The binder covered a largely helical surface of an Hpt domain-containing protein from Emcibacter, where a hydrophobic patch lay among small polar side chains and charged flanks.

Target sequence: MHHNSKKLDTDQLEQMLGGVNKTQVAPIVEELFRDFSERRAILAAAIQDRDYKSCRIQAHSLKSLSQTFGFEALNQLARKLEEACRNNDDRDIEQIAQGVFDLMGASKEALTLYLAEKGR

Starting minibinder, 63 residues: DDDTDDDALEDDRPTRRFIKKLKEVLEDNGGNNKNLLKPIERFEKSEEKIKKLIDFFDYFDDD

This is the structural model for those sequences.
Amino acid sequence: MHHNSKKLDTDQLEQMLGGVNKTQVAPIVEELFRDFSERRAILAAAIQDRDYKSCRIQAHSLKSLSQTFGFEALNQLARKLEEACRNNDDRDIEQIAQGVFDLMGASKEALTLYLAEKGR
Amino acid sequence: DDDTDDDALEDDRPTRRFIKKLKEVLEDNGGNNKNLLKPIERFEKSEEKIKKLIDFFDYFDDD
């Protein structure tokens, strides 16, 4: 619950969502959740197939997405995943990817709670 | 037009779709929410880097 909730930096989130009409926030969030669902599946398949090219692409995109929404912990872990994929470090990749999946879920939950608290 | 890439990397489709959604929201608001411009630019730059990575992979996967 603390601001150290590296799961969601609300100041960063409001840099994007500030000024967006309440009715337009939900479509953005719905697209984010669709993105997370599809990206999780792509990343999981890439890890299982040892397709580290695809894994690296997913990690890079997650860096941009997490930075935009203020998912600080996810952003830091996505950066580590990208580096591990660049180095073809199989053991690190699997371990880091599991953390990424966990943080994607936790970040969604934090965003949902925050928006409910703000009535958005 | 050669679309024989069932398993080939093409792009980052989730990011492209997200950019489209943000642009739709911006246009529905009459272009007034400038806070969306920076995120859109960030995602477009990410897309450009991904295209370069894909081109790099194709160059070395030619063998």

The target's Ile28, Leu32, Leu65 and Phe69 formed the patch, with Met16 and Val20 toward one end of the site and Arg39, Ile57 and His60 toward the other. The binder laid two helices and their adjoining loops across it. All structures and binding outcomes here came from computation, with nothing measured.

## Round 1

With leucine in place of Val25 and isoleucine in place of Pro39, the binder was predicted to bind more tightly and became the incumbent. On helix 1, the longer Leu25 still touched target Gln24 and Ile28, adding Pro27 and a backbone hydrogen bond to Gln24. Ile39 kept target Met16 but left Thr68. Fuller packing or removing proline from helix 2 could have helped.

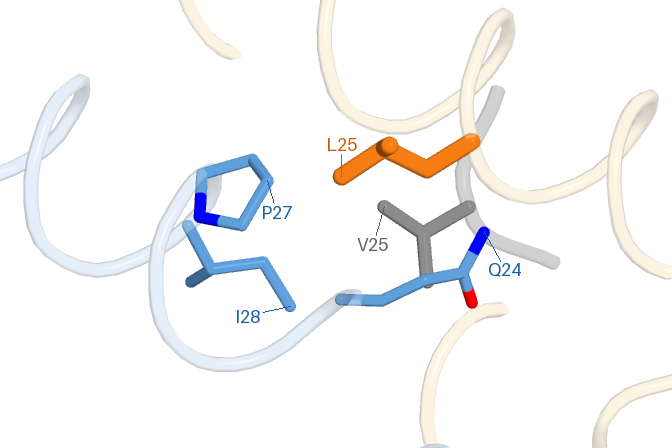
Leucine (orange) in place of Val25 (gray), with target Gln24, Pro27 and Ile28 (blue). Only one of the repeated predictions is pictured each time, with dashes for its possible hydrogen bonds; the text counts only contacts that most of the models share.

## Round 2

Valine in place of Asp28 and leucine in place of Asn33 made predicted binding far weaker. The variant could not be placed reliably. Asp28 had only grazed target Gln24, while Asn33, between the helices, had hydrogen-bonded to the backbone of target Gly19, which a leucine side chain cannot do.

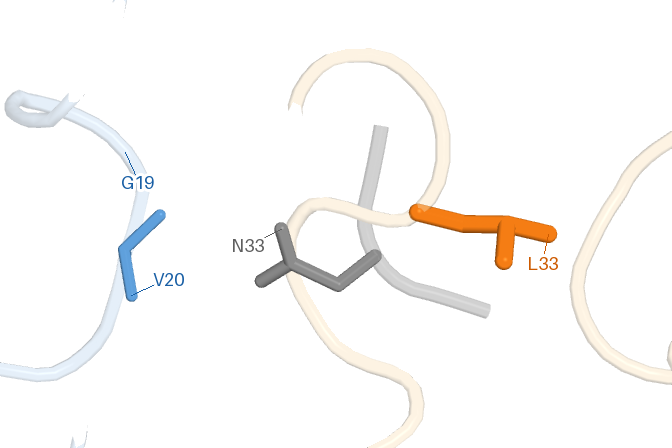
Leucine in place of Asn33, with target Gly19 and Val20.

## Round 3

Given leucine in place of Arg17 and alanine in place of Lys21, the design was predicted to bind more weakly. Helix 1 lost Arg17's salt bridges to target Glu31 and Glu38, which perhaps outweighed any relief from repulsion by target Arg34. Ala21 still touched Glu31.

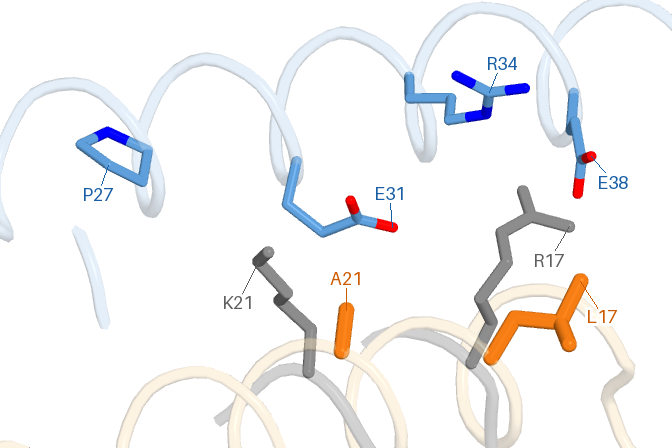
Leucine and alanine in place of Arg17 and Lys21, with target Glu31, Arg34 and Glu38.

## Round 4

Arginine in place of both Asn35 and Ser46 sharply weakened predicted binding and left the pose uncertain. On helix 2, Asn35 had bonded to the target backbone at Gln15 and Met16, and Ser46 had brushed target His60, Ser61 and Ser64. Either site may have lacked room for arginine.

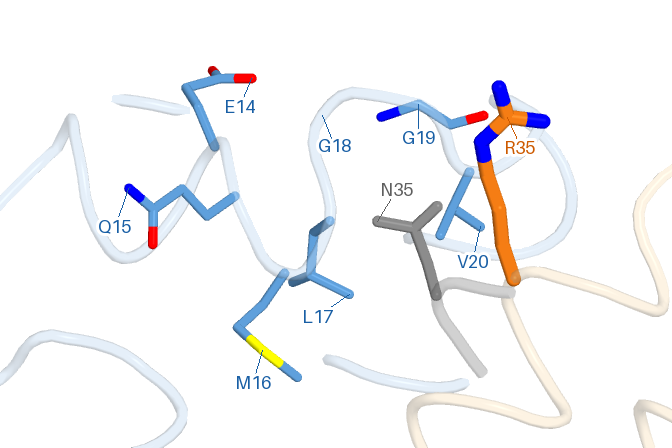
Arginine in place of Asn35, with target Gln15, Met16 and Gly19.

## Round 5

Serine in place of Asn35 and methionine in place of Leu53 gave a new incumbent, predicted to bind more tightly. Ser35 gave up the backbone hydrogen bonds but stayed against target Gly19. Farther along helix 2, leucine had reached only target Arg56, whereas flexible Met53 also covered Ile57 and His60, a plausible source of the gain.

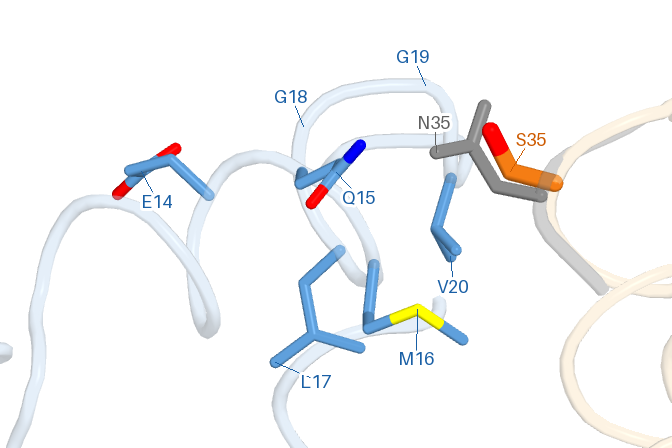
Serine in place of Asn35, with target Gln15, Met16 and Gly19.

## Round 6

A variant with proline in place of Asp12 and phenylalanine in place of Asn29 was predicted to bind far more weakly. No dependable pose emerged. Loop residue Asp12 had formed a salt bridge with target Arg39 and hydrogen bonds with Gln58 and Ser61, while Asn29 had bonded to target Asn21 and Gln24. Neither nonpolar replacement offered that chemistry.

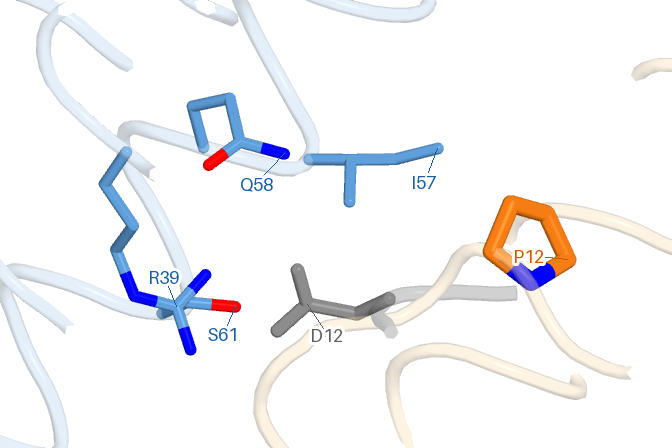
Proline in place of Asp12, overlaid on the earlier pose, with target Arg39, Gln58 and Ser61.

## Round 7

Leucine in place of Phe18 and tyrosine in place of Ser46 weakened predicted binding. Phe18's ring had spanned the target's hydrophobic patch, but leucine touched only target Glu31. Tyr46 gained a hydrogen bond to target Thr68, apparently too little to compensate.

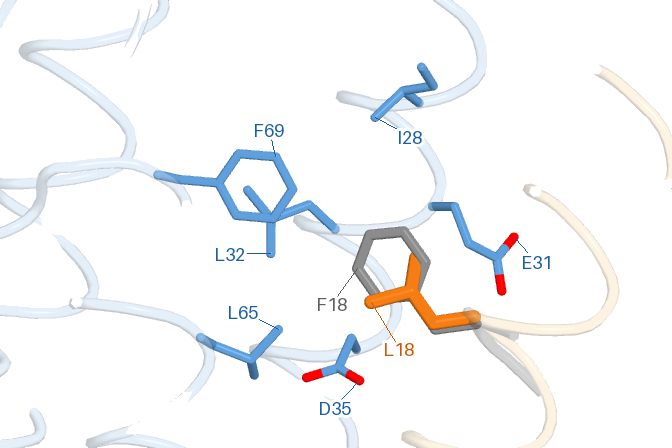
Leucine in place of Phe18, with target Ile28, Leu32, Leu65 and Phe69.

## Round 8

With tyrosine in place of Lys38 and glutamine in place of Asp61, predicted binding was essentially unchanged, and the incumbent stayed. Tyr38 rested on target Met16 as lysine had. The salt bridge to target Lys53 passed from binder Asp61 to Asp58, possibly an even trade.

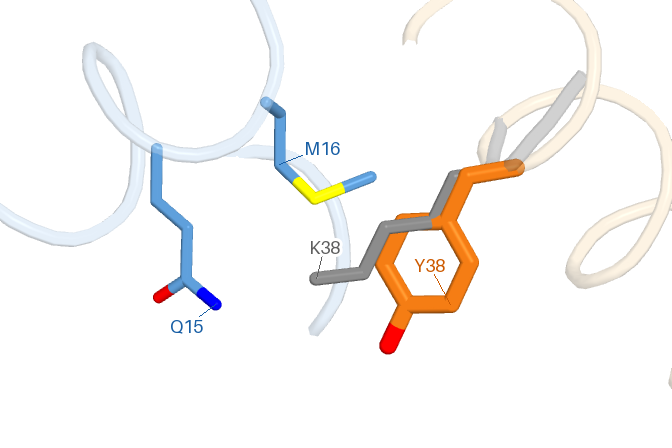
Tyrosine in place of Lys38, with target Gln15 and Met16.

## Round 9

Valine in place of Asp12 and methionine in place of Pro14 produced a design predicted to bind much more weakly. The pose shifted, and Val12 kept none of aspartate's contacts. Pro14 had nestled against target Glu38, Arg39 and Ile42, whereas methionine met Leu65. Binder Thr15 also lost its hydrogen bond to Arg39.

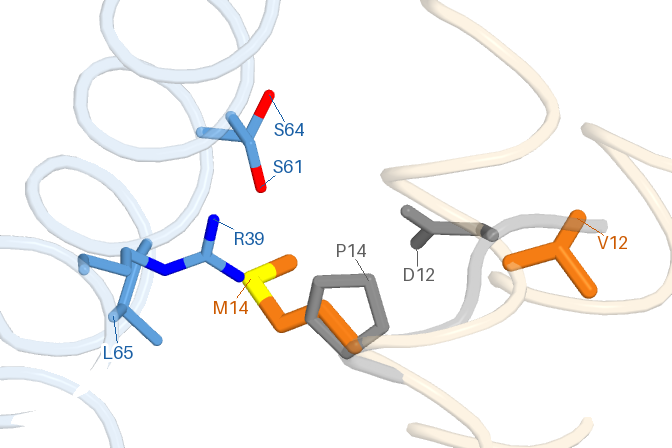
Valine and methionine in place of Asp12 and Pro14, the old binder overlaid on the new pose, with target Arg39 and Leu65.

## Round 10

Glutamate in place of Asp12 and glycine in place of Lys21 greatly weakened predicted binding, with no trustworthy pose. Glutamate kept the charge, but its extra length may have spoiled the fit at target Arg39. Glycine removed a side chain that had lain on target Glu31 and may have loosened helix 1.

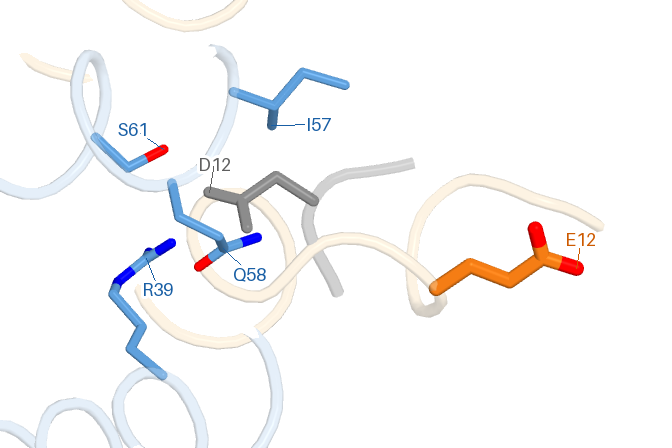
Glutamate in place of Asp12, overlaid on the earlier pose, with target Arg39, Gln58 and Ser61.

## Round 11

Carrying alanine in place of Thr15 and methionine in place of Asn33, the binder was predicted to bind far more weakly. Its placement was unresolved, but neither new side chain could supply the old hydrogen bonds, from Thr15 to target Arg39 and from Asn33 to target Gly19.

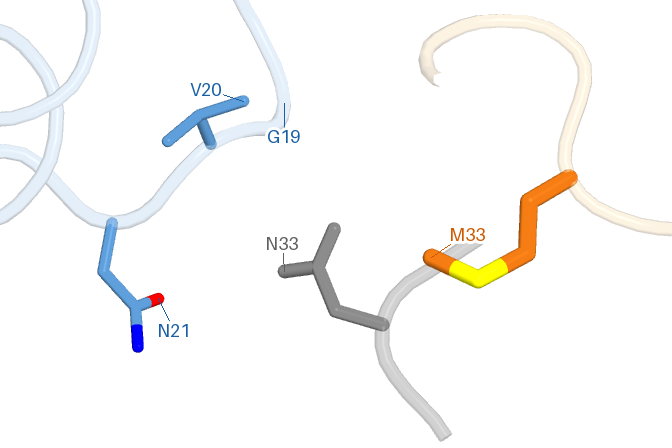
Methionine in place of Asn33, overlaid on the earlier pose, with target Gly19, Val20 and Asn21.

## Round 12

Lysine went in place of Pro14 and serine in place of Asn29, and predicted binding fell steeply. Without a reliable pose, the reasons were conjectural: lysine may have been repelled by target Arg39, and serine may have fallen short of target Asn21 and Gln24.

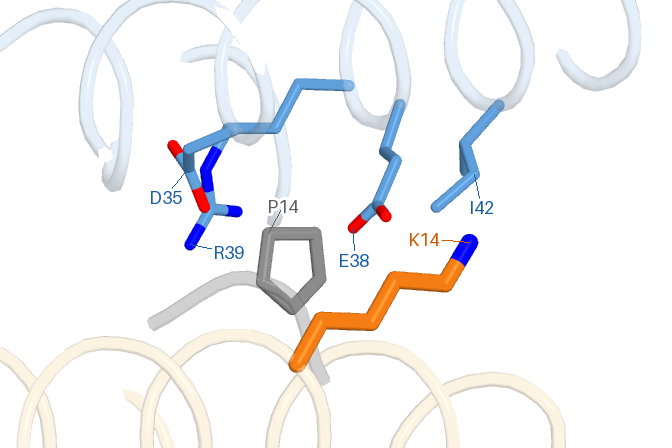
Lysine in place of Pro14, with target Glu38, Arg39 and Ile42.

## Round 13

With tyrosine in place of Leu25 and glutamine in place of Phe57, the design was predicted to bind more weakly. Tyr25 reproduced leucine's contacts. Phe57, late in helix 2, had covered target Lys53, Arg56 and Ile57, whereas glutamine only skimmed Arg56, making lost packing there the likelier cause.

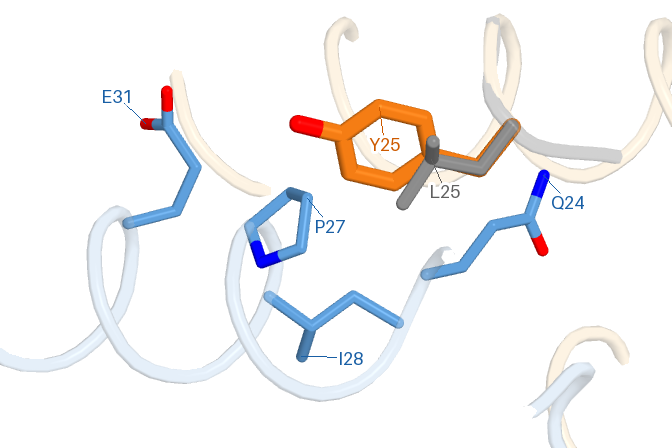
Tyrosine in place of Leu25, with target Gln24, Pro27 and Ile28.

## Round 14

Asparagine in place of Asp28 and tyrosine in place of Arg42 left predicted binding much weaker. Arg42 had lain along target Met16 and Thr68, but the stiffer tyrosine scarcely reached Thr68. Asn28 had no lasting contact, and binder Asn33 lost its bond to target Gly19. These changes only partly explained so large a drop.

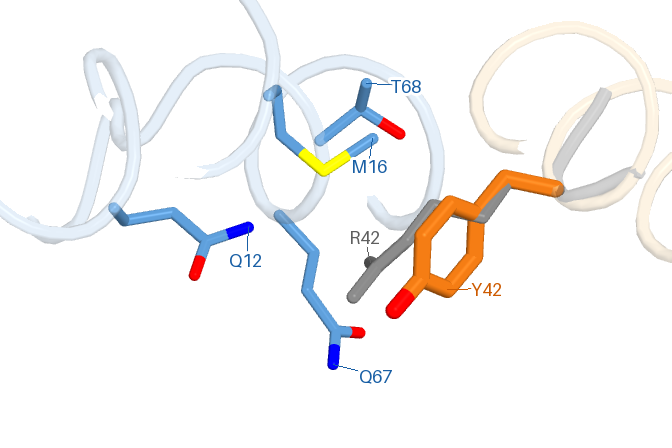
Tyrosine in place of Arg42, with target Met16, Gln67 and Thr68.

## Round 15

Phenylalanine in place of Leu22 and tryptophan in place of Met53 yielded a variant predicted to bind far more weakly. Position 22 left target Ile28 for a glancing contact with Met16, and Trp53 lost target His60. Binder Phe18 and Leu25 also shed contacts, suggesting that the added bulk unseated helix 1.

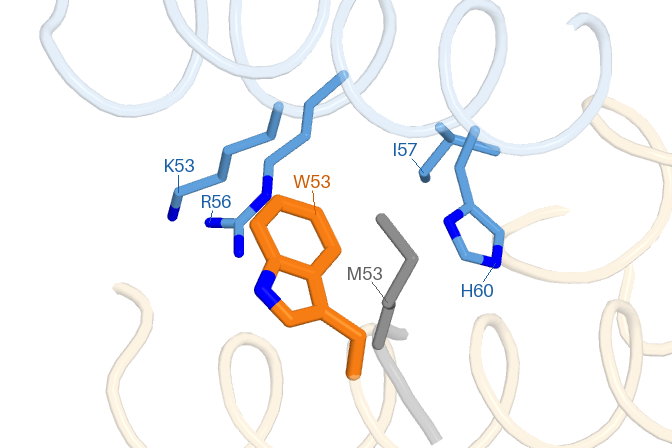
Tryptophan in place of Met53, with target Arg56, Ile57 and His60.

## Round 16

With asparagine in place of Ser46 and glutamate in place of Lys49, the binder was predicted to bind more tightly, and both replacements were kept. Where serine had made only faint contact, Asn46 hydrogen-bonded to target Ser61 and pressed against Ser64. Glu49 retained lysine's packing on target His60 and added a hydrogen bond. Both seemed suited to this polar stretch, though neither was tried alone.

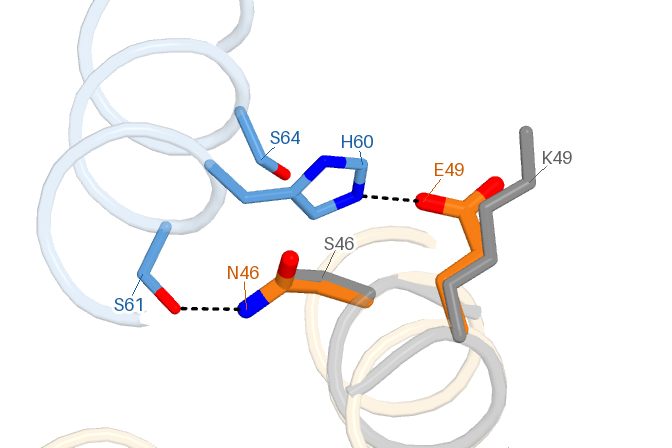
Asparagine and glutamate in place of Ser46 and Lys49, with target His60, Ser61 and Ser64.

## Round 17

Serine in place of Asp1 and aspartate in place of Phe56 made little difference to predicted binding, so the incumbent remained. Neither position engaged the target steadily before or after.

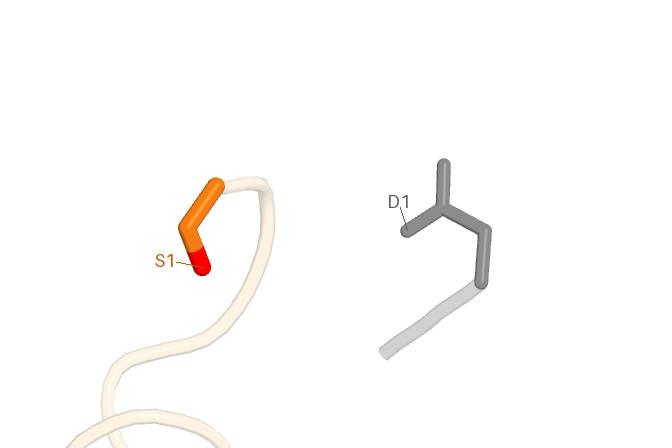
Serine in place of Asp1, the old binder overlaid on the new pose, with no target residue nearby.

## Round 18

Tryptophan in place of Thr15 and histidine in place of Asn29 severely weakened predicted binding. Trp15 traded the hydrogen bond to target Arg39 for packing on Ser61, Ser64 and Leu65, perhaps crowding binder Asn46, which lost its packing on Ser61. His29 held target Gln24 but not Asn21.

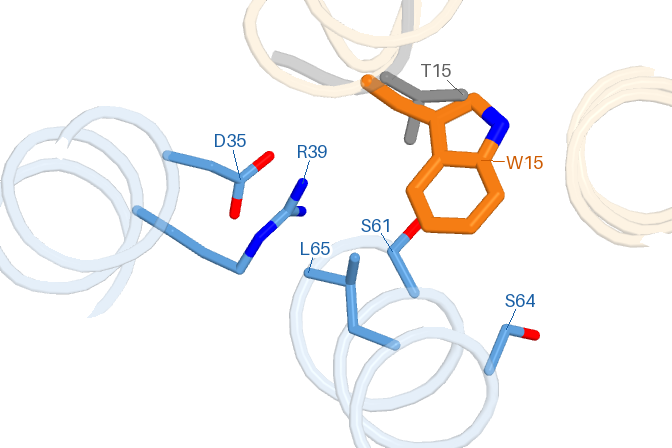
Tryptophan in place of Thr15, with target Arg39, Ser61, Ser64 and Leu65.

## Round 19

A design with valine in place of Ser35 and glutamate in place of Met53 was predicted to bind more weakly. Val35 added contact with target Met16. Glu53 formed a salt bridge with target Arg86, but sat near the like-charged Glu82 and abandoned methionine's packing, probably a net loss.

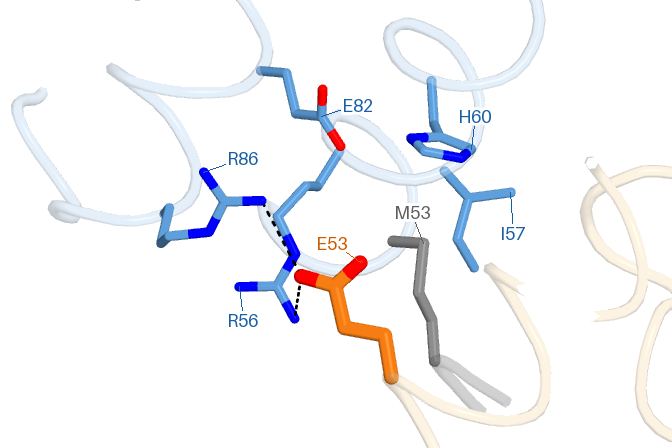
Glutamate in place of Met53, with target Ile57, His60, Glu82 and Arg86.

## The resulting design

The best design came from round 16 and was predicted to bind far more tightly than the start, with a confidently modelled interface. It carried Leu25, Ser35, Ile39, Asn46, Glu49 and Met53.

Final sequence: DDDTDDDALEDDRPTRRFIKKLKELLEDNGGNNKSLLKIIERFEKNEEEIKKMIDFFDYFDDD

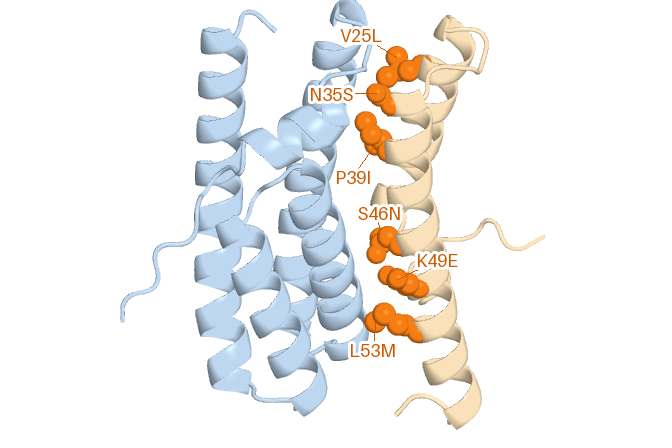
The final complex, target pale blue and binder pale orange, with replaced side chains as orange spheres.

Because replacements came in pairs, the preferences at single positions were inferences. The predictions favored hydrophobic cover from both binder helices: aromatic Phe18 on the central patch, leucines at 22 and 25 on target Ile28, and Met53 and Phe57 over target Arg56 and Ile57. Around this they favored closely fitted binder side chains: Asp12, Pro14 and Thr15 at target Arg39, Arg17 facing the target's glutamates, Asn29 and Asn33 bonding at and near the target's loop, and Asn46 and Glu49 bonding to target Ser61 and His60.

The changes to avoid, by these predictions, were disturbing binder positions 12, 14 and 15, stripping away hydrogen-bonding groups at 29 and 33, removing the rings at 18 and 57, placing an acid at 53, and adding much bulkier side chains at 15, 22, 35, 46 or 53.